A phenylalanine in a surface loop, set between an arginine and a second phenylalanine, was the landmark of the site on the target, an archaeal DUF488 family protein. Nearby lay a hydrophobic stretch of strand and helical segments bearing aspartates and lysines. All structures and outcomes below are computational predictions, untested by experiment.

Target sequence: MGIIVWRIYEKPIPEGYRILVDGLWPRGIEKGNIDYWAKEFAPSAELRKWFSHDPDKWDIFIRMYREELEKKPNLKDFIEILRERLGNGEIIFLYASRERFFNNAVALKKIIEEIMLSH

Starting minibinder, 89 residues: NLIRRVRRERQKYRSGGEDSIEQFVDYLEEQLELLRREVRRRSKGGGRSRRDAREDEELAEQYAFVYSQYREQRRELRRLRRRNRRRRQ

Computed backbone of the complex, before any changes:
């Protein structure tokens, strides 16, 4: 059991608790397809634009994204929700980008897993 | 495992000067090109499984690691080249 990163436009989506982790709602997606929209935990627009899915910026992007997350007052509440859901099944981090490898959902999963292991 | 192989290769060049750093940079550039080619290959494939998702994450981690080594070695190479130019003048 764990967190699965999955493109929302790639069907079928694996079974699990569906969390949209993008800052913008993807085109053509109905609300019923998403269990929770974690909009506030997406990277800032400024960080996203700077990163632009550049693989050469990946390590720096993860570090900066973690710094943004650690400043969010609700991060602990989000982590607790994730821990509870992982006890009962899988979580699906959904993203819209065509960039399969170097995207915010992959980064968020990495950051969250690091935080969970340190406790 | 690529990360383990890169670390082993790094040991071969650890005590060298400019020429050794250049050789390791060349090795790292080759690994980055192979990884970029694999990214392109997987991007063209149809259908994804859950196993494919995990393998993609591993590829991204490998790229980030190799690139971080490349960036470090490029910086060191520039430093040594600047020092060597000053000694000749």
């Amino acid at each position: 059991m764990g967190i699965i990163v999955w493109r929302i436009y790639e069907k079928p989506i694996p079974e699990g608790y569906r969390i949209l982790v993008d800052g913008l709602w993807p085109r053509g997606i109905e609300k019923g397809n998403i269990d929770y929209w974690a909009k506030e935990f997406a990277p800032s627009a400024e960080l996203r634009k700077w990163f632009s899915h550049d693989p050469d910026k990946w390590d720096i992007f993860i570090r900066m994204y973690r710094e943004e997350l650690e400043k969010k007052p609700n991060l602990k509440d989000f982590i607790e929700i994730l821990r509870e859901r992982l006890g009962n099944g899988e979580i699906i981090f959904l993203y819209a980008s065509r960039e399969r490898f170097f995207n915010n959902a992959v980064a968020l999963k990495k950051i969250i897993e690091e935080i969970m292991l340190s406790h | 495992n690529l990360i383990r192989r890169v670390r082993r290769e790094r040991q071969k060049y650890r005590s060298g000067g400019e020429d050794s750093i250049e050789q390791f940079v060349d090795y790292l550039e080759e690994q980055l090109e192979l990884l970029r080619r694999e990214v392109r290959r997987r991007s063209k494939g149809g259908g994804r499984s859950r196993r494919d998702a995990r393998e993609d994450e591993e590829l991204a981690e490998q790229y980030a690691f190799v690139y971080s080594q490349y960036r470090e070695q490029r910086r060191e190479l520039r430093r040594l080249r600047r020092r060597n130019r000053r000694r000749r003048q």

The binder lay against the target mainly through its third helix. Binder Val39, Arg42, Asp56 and Leu59 surrounded the landmark, target Phe101, while binder Ala60 and Tyr63 met target Phe102. Each mutant was built from, and compared with, the working design, meaning the best design up to that point. All mutations were in the binder.

## Mutant 1

Together, p.Ala60Gly and p.Glu61Ile were predicted to be strongly deleterious. In the third helix, Ala60 had rested against target Phe102, and Glu61 had formed a salt bridge with target Lys110. The mutant could not be placed reliably on the target, so its contacts were unknown, and this comparison could not apportion the loss between the mutations.

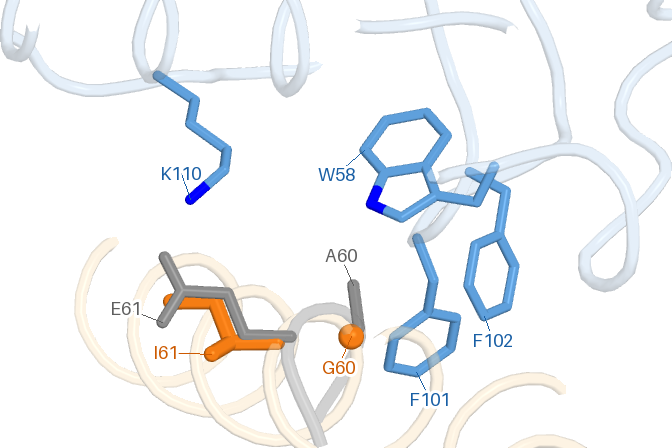
p.Ala60Gly and p.Glu61Ile superimposed on the earlier pose near target Trp58, Phe101, Phe102 and Lys110, with old side chains gray, new ones orange and target residues blue. Here and below, any dashes link polar atoms that lie close in one sampled model; the text goes by what most predictions agree on, which may be fewer bonds.

## Mutant 2

Predicted affinity rose with p.Ala53Gln and p.Arg54Gln, and both entered the working design. Ala53, in the third helix, had only grazed target Val5, whereas the longer glutamine lay against it and hydrogen-bonded to its backbone. Position 54 had no persistent target contact before or after. The contacts pointed to Gln53, although neither mutation was examined alone.

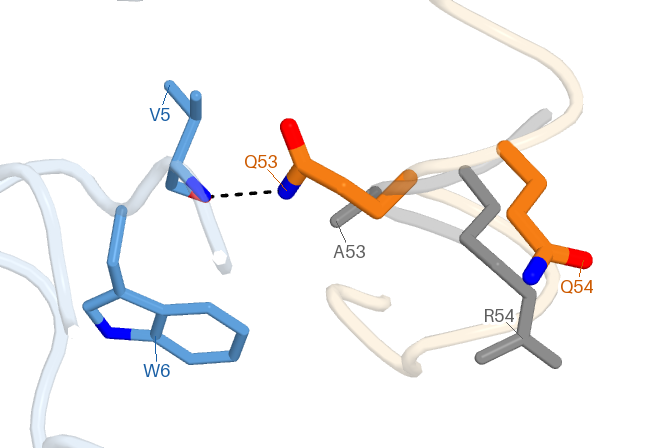
p.Ala53Gln and p.Arg54Gln beside target Val5 and Trp6.

## Mutant 3

The loop mutation p.Gly47Leu was predicted to be neutral and was not retained. Like the glycine, the leucine merely brushed target Arg100, so its added hydrophobic surface apparently found little to cover. The hydrogen bond from binder Gln53 to target Val5 disappeared without evident cost.

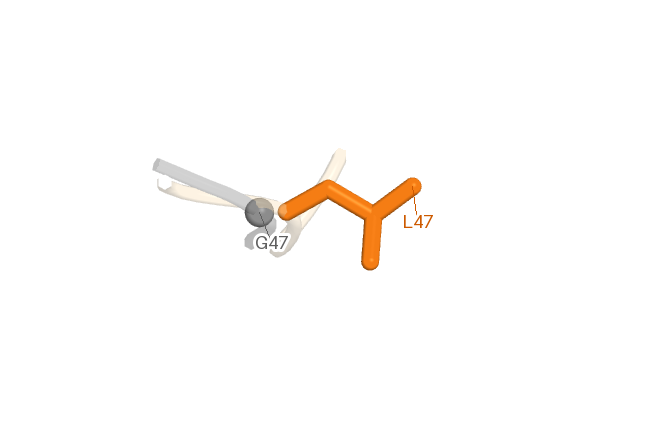
p.Gly47Leu, with no target residue near enough to be drawn.

## Mutant 4

Combining p.Arg50Lys with p.Arg71Gln was predicted to impair binding. Lys50, early in the third helix, preserved the salt bridge to target Glu90 but lost the arginine's packing against target Ile4. Farther along, Arg71 had paired with target Asp59 and hydrogen-bonded to the backbone of target Asp56; the shorter, uncharged glutamine did neither. Losses at either position could have accounted for the result.

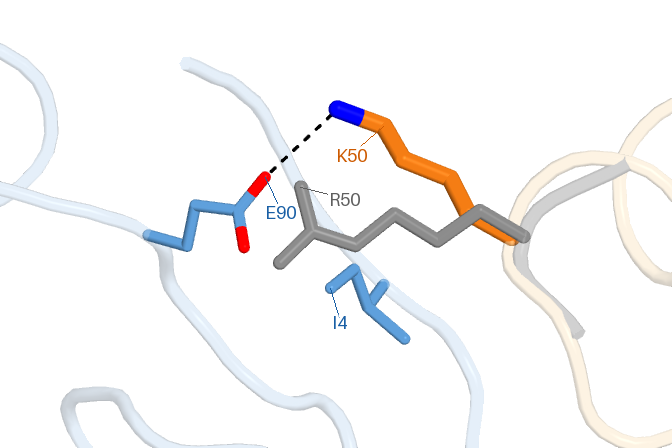
p.Arg50Lys with target Ile4 and Glu90.

## Mutant 5

With p.Arg48Glu and p.Asp56Met, predicted affinity fell. Binder Arg48, in the loop, had lain against target Trp6 and Arg100, despite sharing the latter's charge. Glutamate removed that like-charge pairing but kept only the Trp6 contact. Met56 packed against target Arg100 and Phe101 but could not reproduce the aspartate's salt bridge to Arg100, and binder Gln53 lost its hydrogen bond to the target backbone. These losses may have outweighed any relief of repulsion.

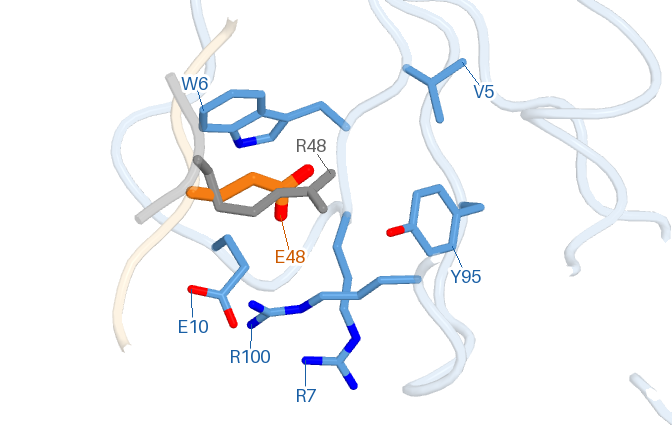
p.Arg48Glu among target residues including Trp6, Arg7, Glu10 and Arg100.

## Mutant 6

The pair p.Arg50Leu and p.Tyr67Leu was predicted to stabilize the complex and was carried forward. Leu50 gave up the salt bridge to target Glu90 but extended its packing from target Ile4 to Trp6 and Pro14, a nonpolar patch well suited to an aliphatic side chain. Leu67 kept the tyrosine's contact with target Asp56 and also reached target Asp59.

Neighboring contacts shifted as well. Binder Glu57 met target Val5, while binder Ala60 gained a backbone hydrogen bond to target Trp58 and lost its packing against Phe102. Binder Tyr63 settled against Trp58, and the hydrogen bonds from binder Tyr63 and Gln53 lapsed. Better hydrophobic burial was a plausible cause of the gain, but neither leucine could be credited separately.

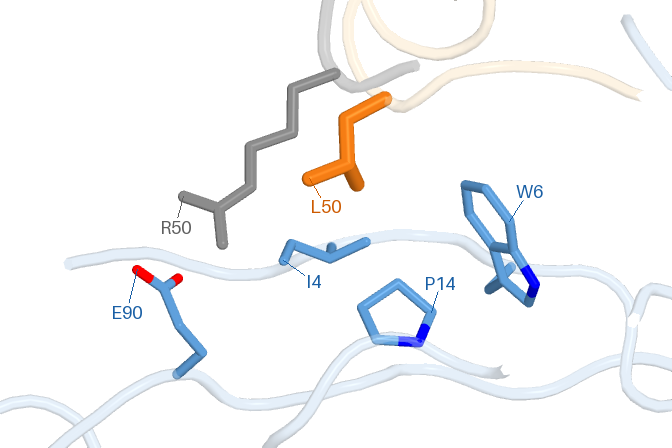
p.Arg50Leu with target Ile4, Trp6, Pro14 and Glu90.

## Mutant 7

Introducing p.Val39Met and p.Ser49Ala was predicted to impair binding severely. Met39, in the second helix, touched target Phe101 and Phe102 as valine had, and loop residue 49 lost only a marginal contact with target Trp6. Along the target strand, binder Gln53 moved from Val5 to Ile4 and the backbone of Ile3, and binder Glu57 also left Val5. The larger residue at position 39 may have displaced the binder, although the local contacts did not explain so large an effect.

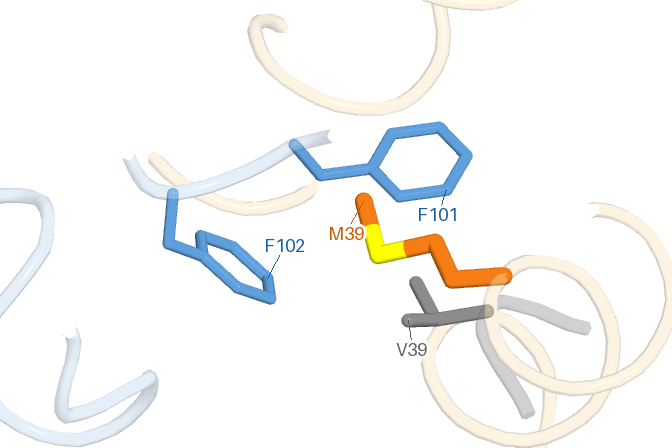
p.Val39Met beside target Phe101 and Phe102.

## Mutant 8

The mutant carrying p.Leu50Ser and p.Glu61Asp showed a steep fall in predicted affinity, and no dependable binding geometry emerged. Leu50 had covered target Ile4, Trp6 and Pro14, which a small polar serine would be unlikely to do. Glu61 had only skimmed target Lys110, but aspartate is a poorer helix former and may also have contributed.

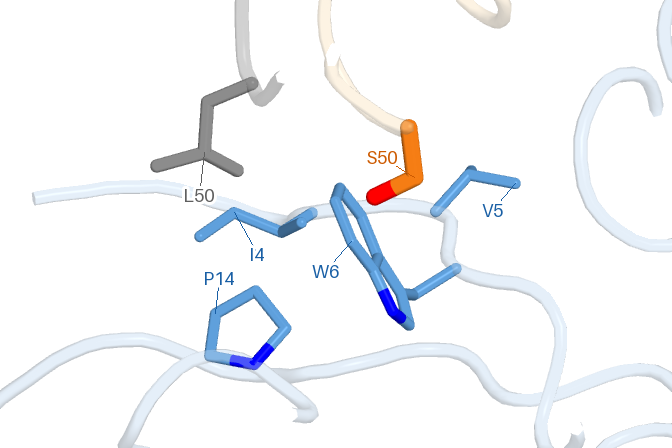
p.Leu50Ser overlaid on the earlier pose, with target Ile4, Val5, Trp6 and Pro14.

## Mutant 9

Jointly, p.Val39Phe and p.Gln53Met were predicted to destabilize the complex greatly. Phe39 still met target Phe101 and Phe102, while Met53 lay against target Ile4 instead of Val5. Binder Leu59 came away from target Phe101, binder Glu57 left target Val5, and binder Ala60 lost its backbone hydrogen bond to target Trp58. Binder Arg42 also approached the like-charged target Arg100.

New packing between binder Asp56 and target Arg100, and a restored hydrogen bond from binder Tyr63 to target Asp56, evidently did not compensate. As in mutant 7, extra bulk at position 39 may have disturbed the fit, but it again came with a second mutation.

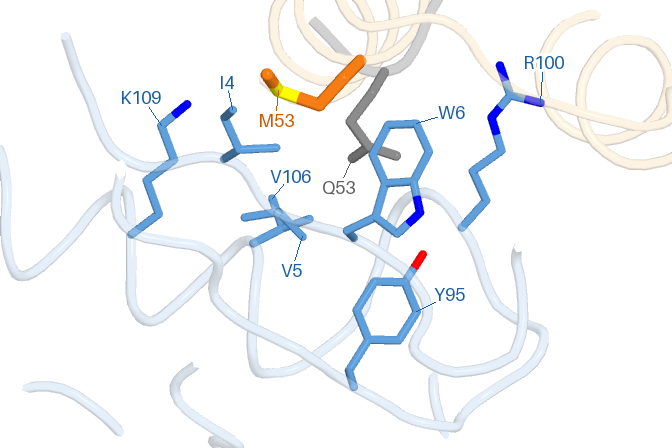
p.Gln53Met among target residues including Ile4, Val5, Trp6 and Tyr95.

## Mutant 10

For p.Arg48Met with p.Ala64Val, the predicted effect was highly deleterious. Arg48 had leaned on target Arg100, and Ala64 had made light contact with target Trp58, Asp59 and Ile62. The mutant's placement was too uncertain to assign new contacts. A branched valine may have crowded that part of the helix face, though the loss of Arg48 could also have mattered.

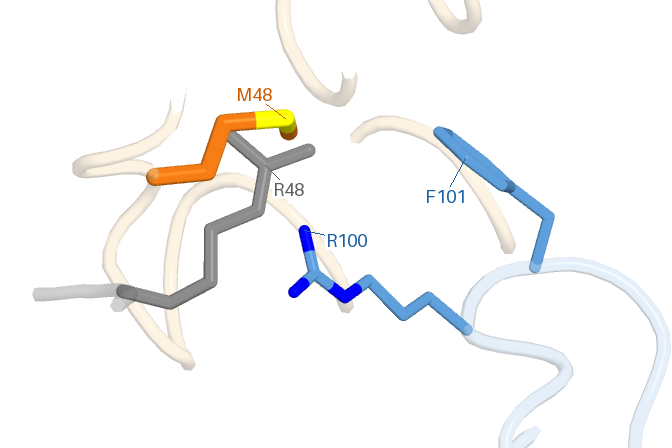
p.Arg48Met mapped onto the earlier pose near target Arg100 and Phe101.

## Mutant 11

On its own, p.Asp56Leu lowered predicted affinity sharply and left the binder without a well-defined position. Binder Asp56 had packed against target Phe101 in the working design and had formed a salt bridge with target Arg100 in earlier models. Leucine is similar in shape but uncharged, which suggested that a carboxylate was valuable beside this arginine. The methionine replacement in mutant 5 was consistent with that reading.

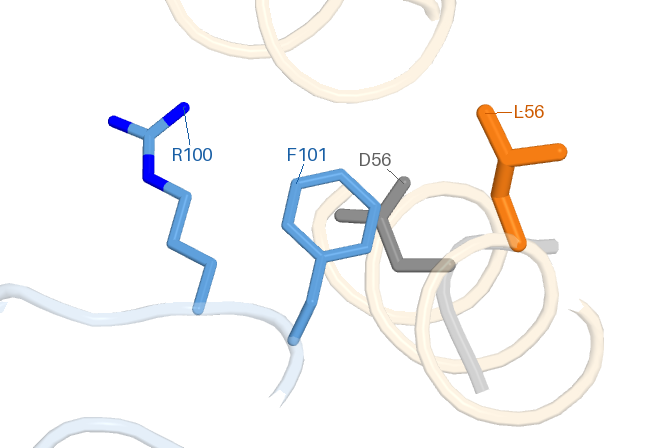
p.Asp56Leu superimposed on the earlier pose, with target Arg100 and Phe101.

## Mutant 12

The combination of p.Val39Gln and p.Tyr63Lys was predicted to be very deleterious, and no trustworthy arrangement of the complex was obtained. Val39 had contacted target Phe101 and Phe102, and Tyr63 had spread its ring across target Pro55, Trp58 and Phe102. Both mutations put strongly polar groups where the target offered nonpolar rings, a likely mismatch at either position.

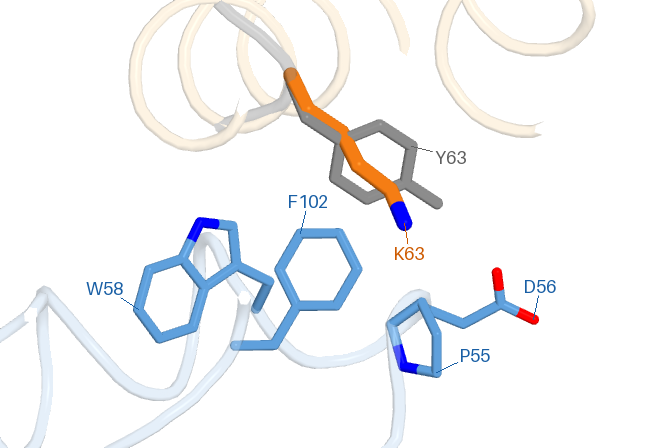
p.Tyr63Lys overlaid on the earlier pose near target Pro55, Asp56, Trp58 and Phe102.

## Mutant 13

When p.Arg48Glu was paired with p.Gln53Thr, predicted affinity fell steeply. Arg48 had rested on target Arg100 and Gln53 on target Val5, but the mutant could not be positioned with confidence. Threonine, shorter and less favorable in a helix, may have failed to reach the strand. As in mutant 5, a charge reversal that looked attractive beside Arg100 brought no net benefit, though its own effect was not isolated.

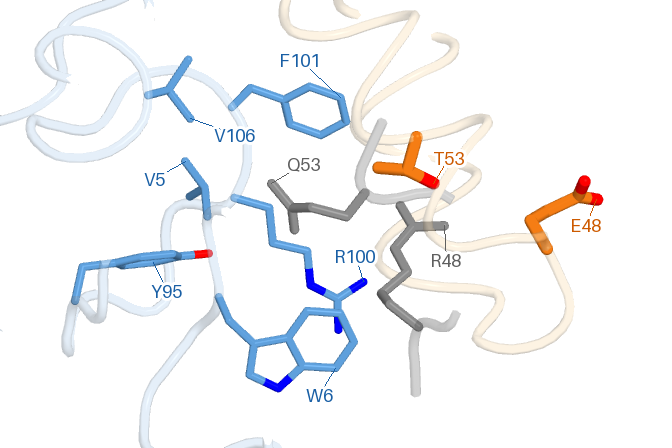
p.Gln53Thr and p.Arg48Glu mapped onto the earlier pose, with target residues including Val5, Trp6 and Arg100.

## Mutant 14

The single mutation p.Glu61Ile was predicted to improve binding and joined the working design. Glutamate had by now made only glancing contact with target Lys110, whereas isoleucine packed against it, presumably using the hydrocarbon portion of the lysine. Binder Ala60 also regained its contact with target Phe102. The same mutation had been part of mutant 1, showing that an unfavorable pair can contain a change that helps alone in another background.

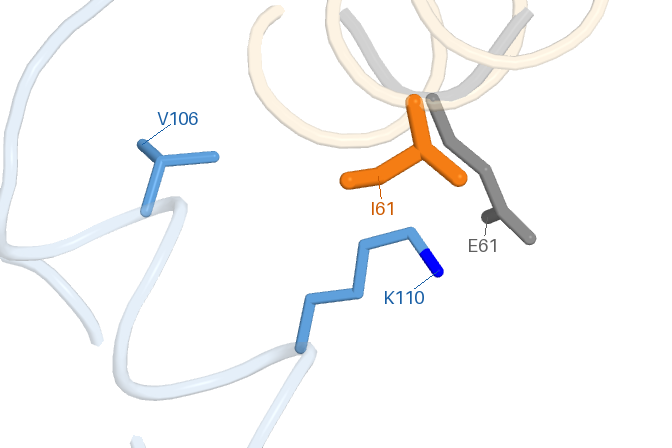
p.Glu61Ile beside target Val106 and Lys110.

## Mutant 15

Adding p.Asn1Ser and p.Gly45Ser left predicted affinity essentially unchanged, and neither was kept. The binder's first residue made no lasting target contact in either form, and loop position 45 remained at the fringe of target Arg100. Both positions appeared peripheral to the interface.

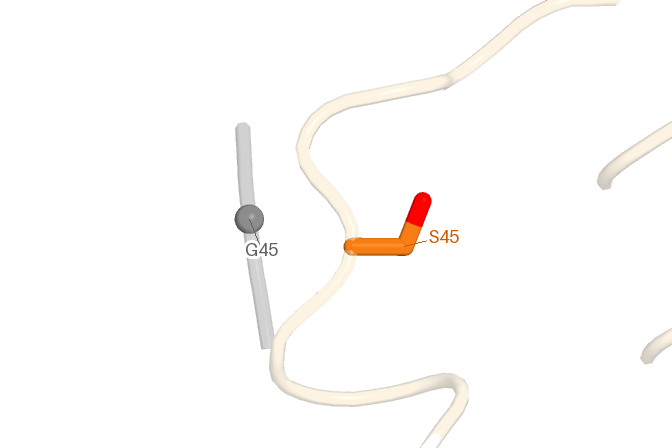
p.Gly45Ser, with no target residue within drawing distance.

## Mutant 16

Taken alone, p.Ala60Gly was predicted to destabilize the complex. Glycine kept the backbone hydrogen bond to target Trp58 but lost the alanine's packing against Trp58, Phe101 and Phe102. Binder Glu57 also shifted from target Val5 to Val106. The alanine methyl group probably filled a small space among the aromatic rings, and glycine may additionally have loosened the helix. Together with mutant 14, this made glycine the likelier source of the loss in mutant 1.

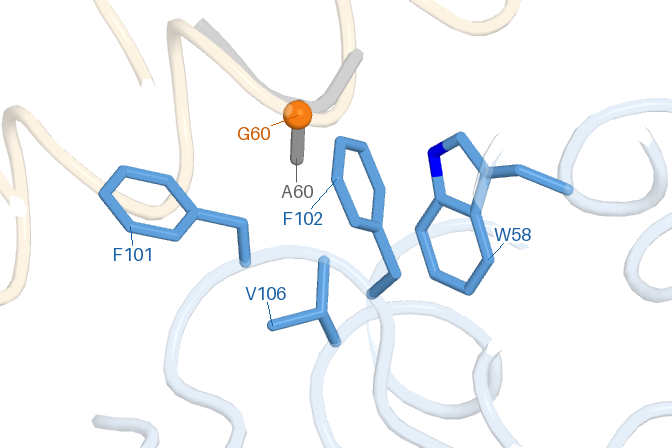
p.Ala60Gly with target Trp58, Phe101, Phe102 and Val106.

## Mutant 17

The mutations p.Arg36Met and p.Ala64Leu were together predicted to impair binding greatly, with no reliable bound model. Methionine could not maintain the salt bridge that Arg36, in the second helix, had made with target Asp56. Leucine added bulk where Ala64 had already been within reach of target Trp58, Asp59 and Ile62. Crowding would also fit mutant 10, but both mutants had lost an arginine as well.

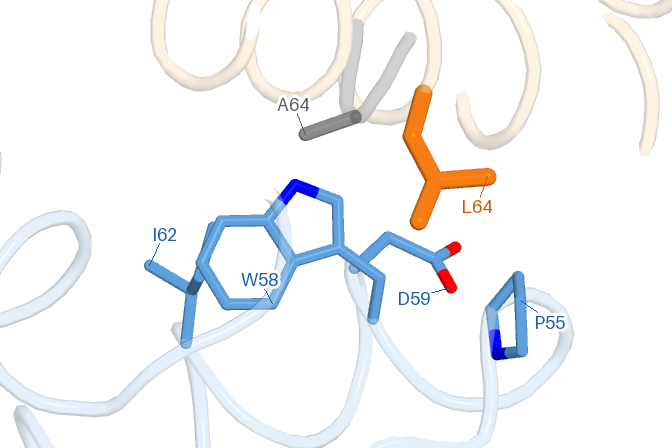
p.Ala64Leu superimposed on the earlier pose near target Pro55, Trp58, Asp59 and Ile62.

## Mutant 18

With p.Ala64Gly and p.Tyr70Leu, the predicted effect was neutral, and the working design stood. Gly64 still grazed target Trp58 and Asp59, though no longer Ile62, and position 70 had no consistent target contact in either form. Binder Arg42 drew near target Arg100 without an apparent penalty. Unlike Ala60, Ala64 seemed to contribute little through its methyl group and may simply have needed to be small.

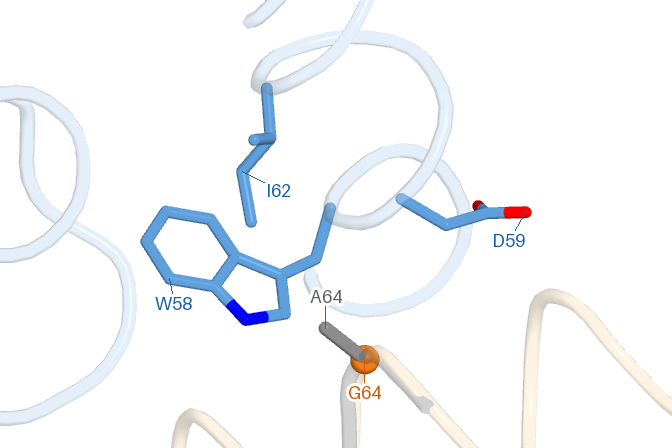
p.Ala64Gly beside target Trp58, Asp59 and Ile62.

## Final design and interface preferences

The best design overall was mutant 14, which carried p.Arg50Leu, p.Ala53Gln, p.Arg54Gln, p.Glu61Ile and p.Tyr67Leu. It was predicted to bind far better than the starting design, and its interface was modelled with confidence.

Final sequence: NLIRRVRRERQKYRSGGEDSIEQFVDYLEEQLELLRREVRRRSKGGGRSLRDQQEDEELAIQYAFVLSQYREQRRELRRLRRRNRRRRQ

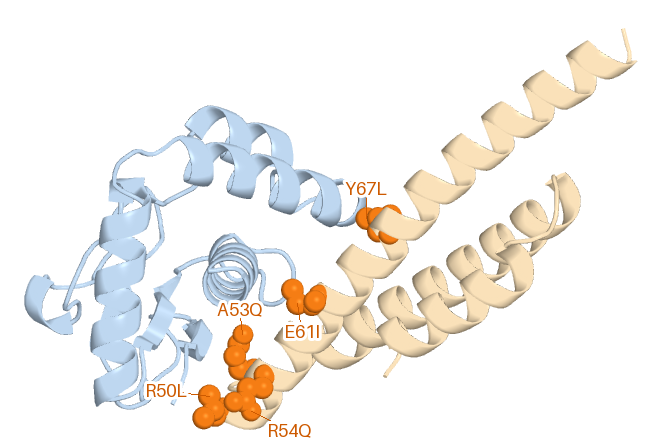
The final complex, with the target pale blue, the binder pale orange and side chains that differ from the start as orange spheres.

The predictions favored a close nonpolar fit around target Phe101, Phe102 and nearby Trp58, supplied by binder Val39, Leu59, Ala60 and Tyr63. Single mutations gave the clearest preferences: alanine over glycine at binder position 60, aspartate over leucine at 56 beside target Arg100, and isoleucine over glutamate at 61 against target Lys110. Paired mutations supported leucine at 50 and glutamine at 53 along the target strand from Ile4 to Trp6, and leucine at 67. Binder Arg36 and Arg71 complemented target Asp56 and Asp59, binder Glu57 paired with target Lys109, and binder Arg42 and Arg48 contacted the target loop at Arg100.

The predictions argued against removing the methyl group at binder position 60 or making position 56 hydrophobic. Less certainly, because the mutations came in pairs, they also disfavored enlarging positions 39 or 64, placing serine at 50 or lysine at 63, and replacing Gln53 or the arginines at 36, 48 and 71. Overall, they favored hydrophobic side chains sized to fit the target's nonpolar surfaces, with charged partners retained for its aspartates and for Arg100.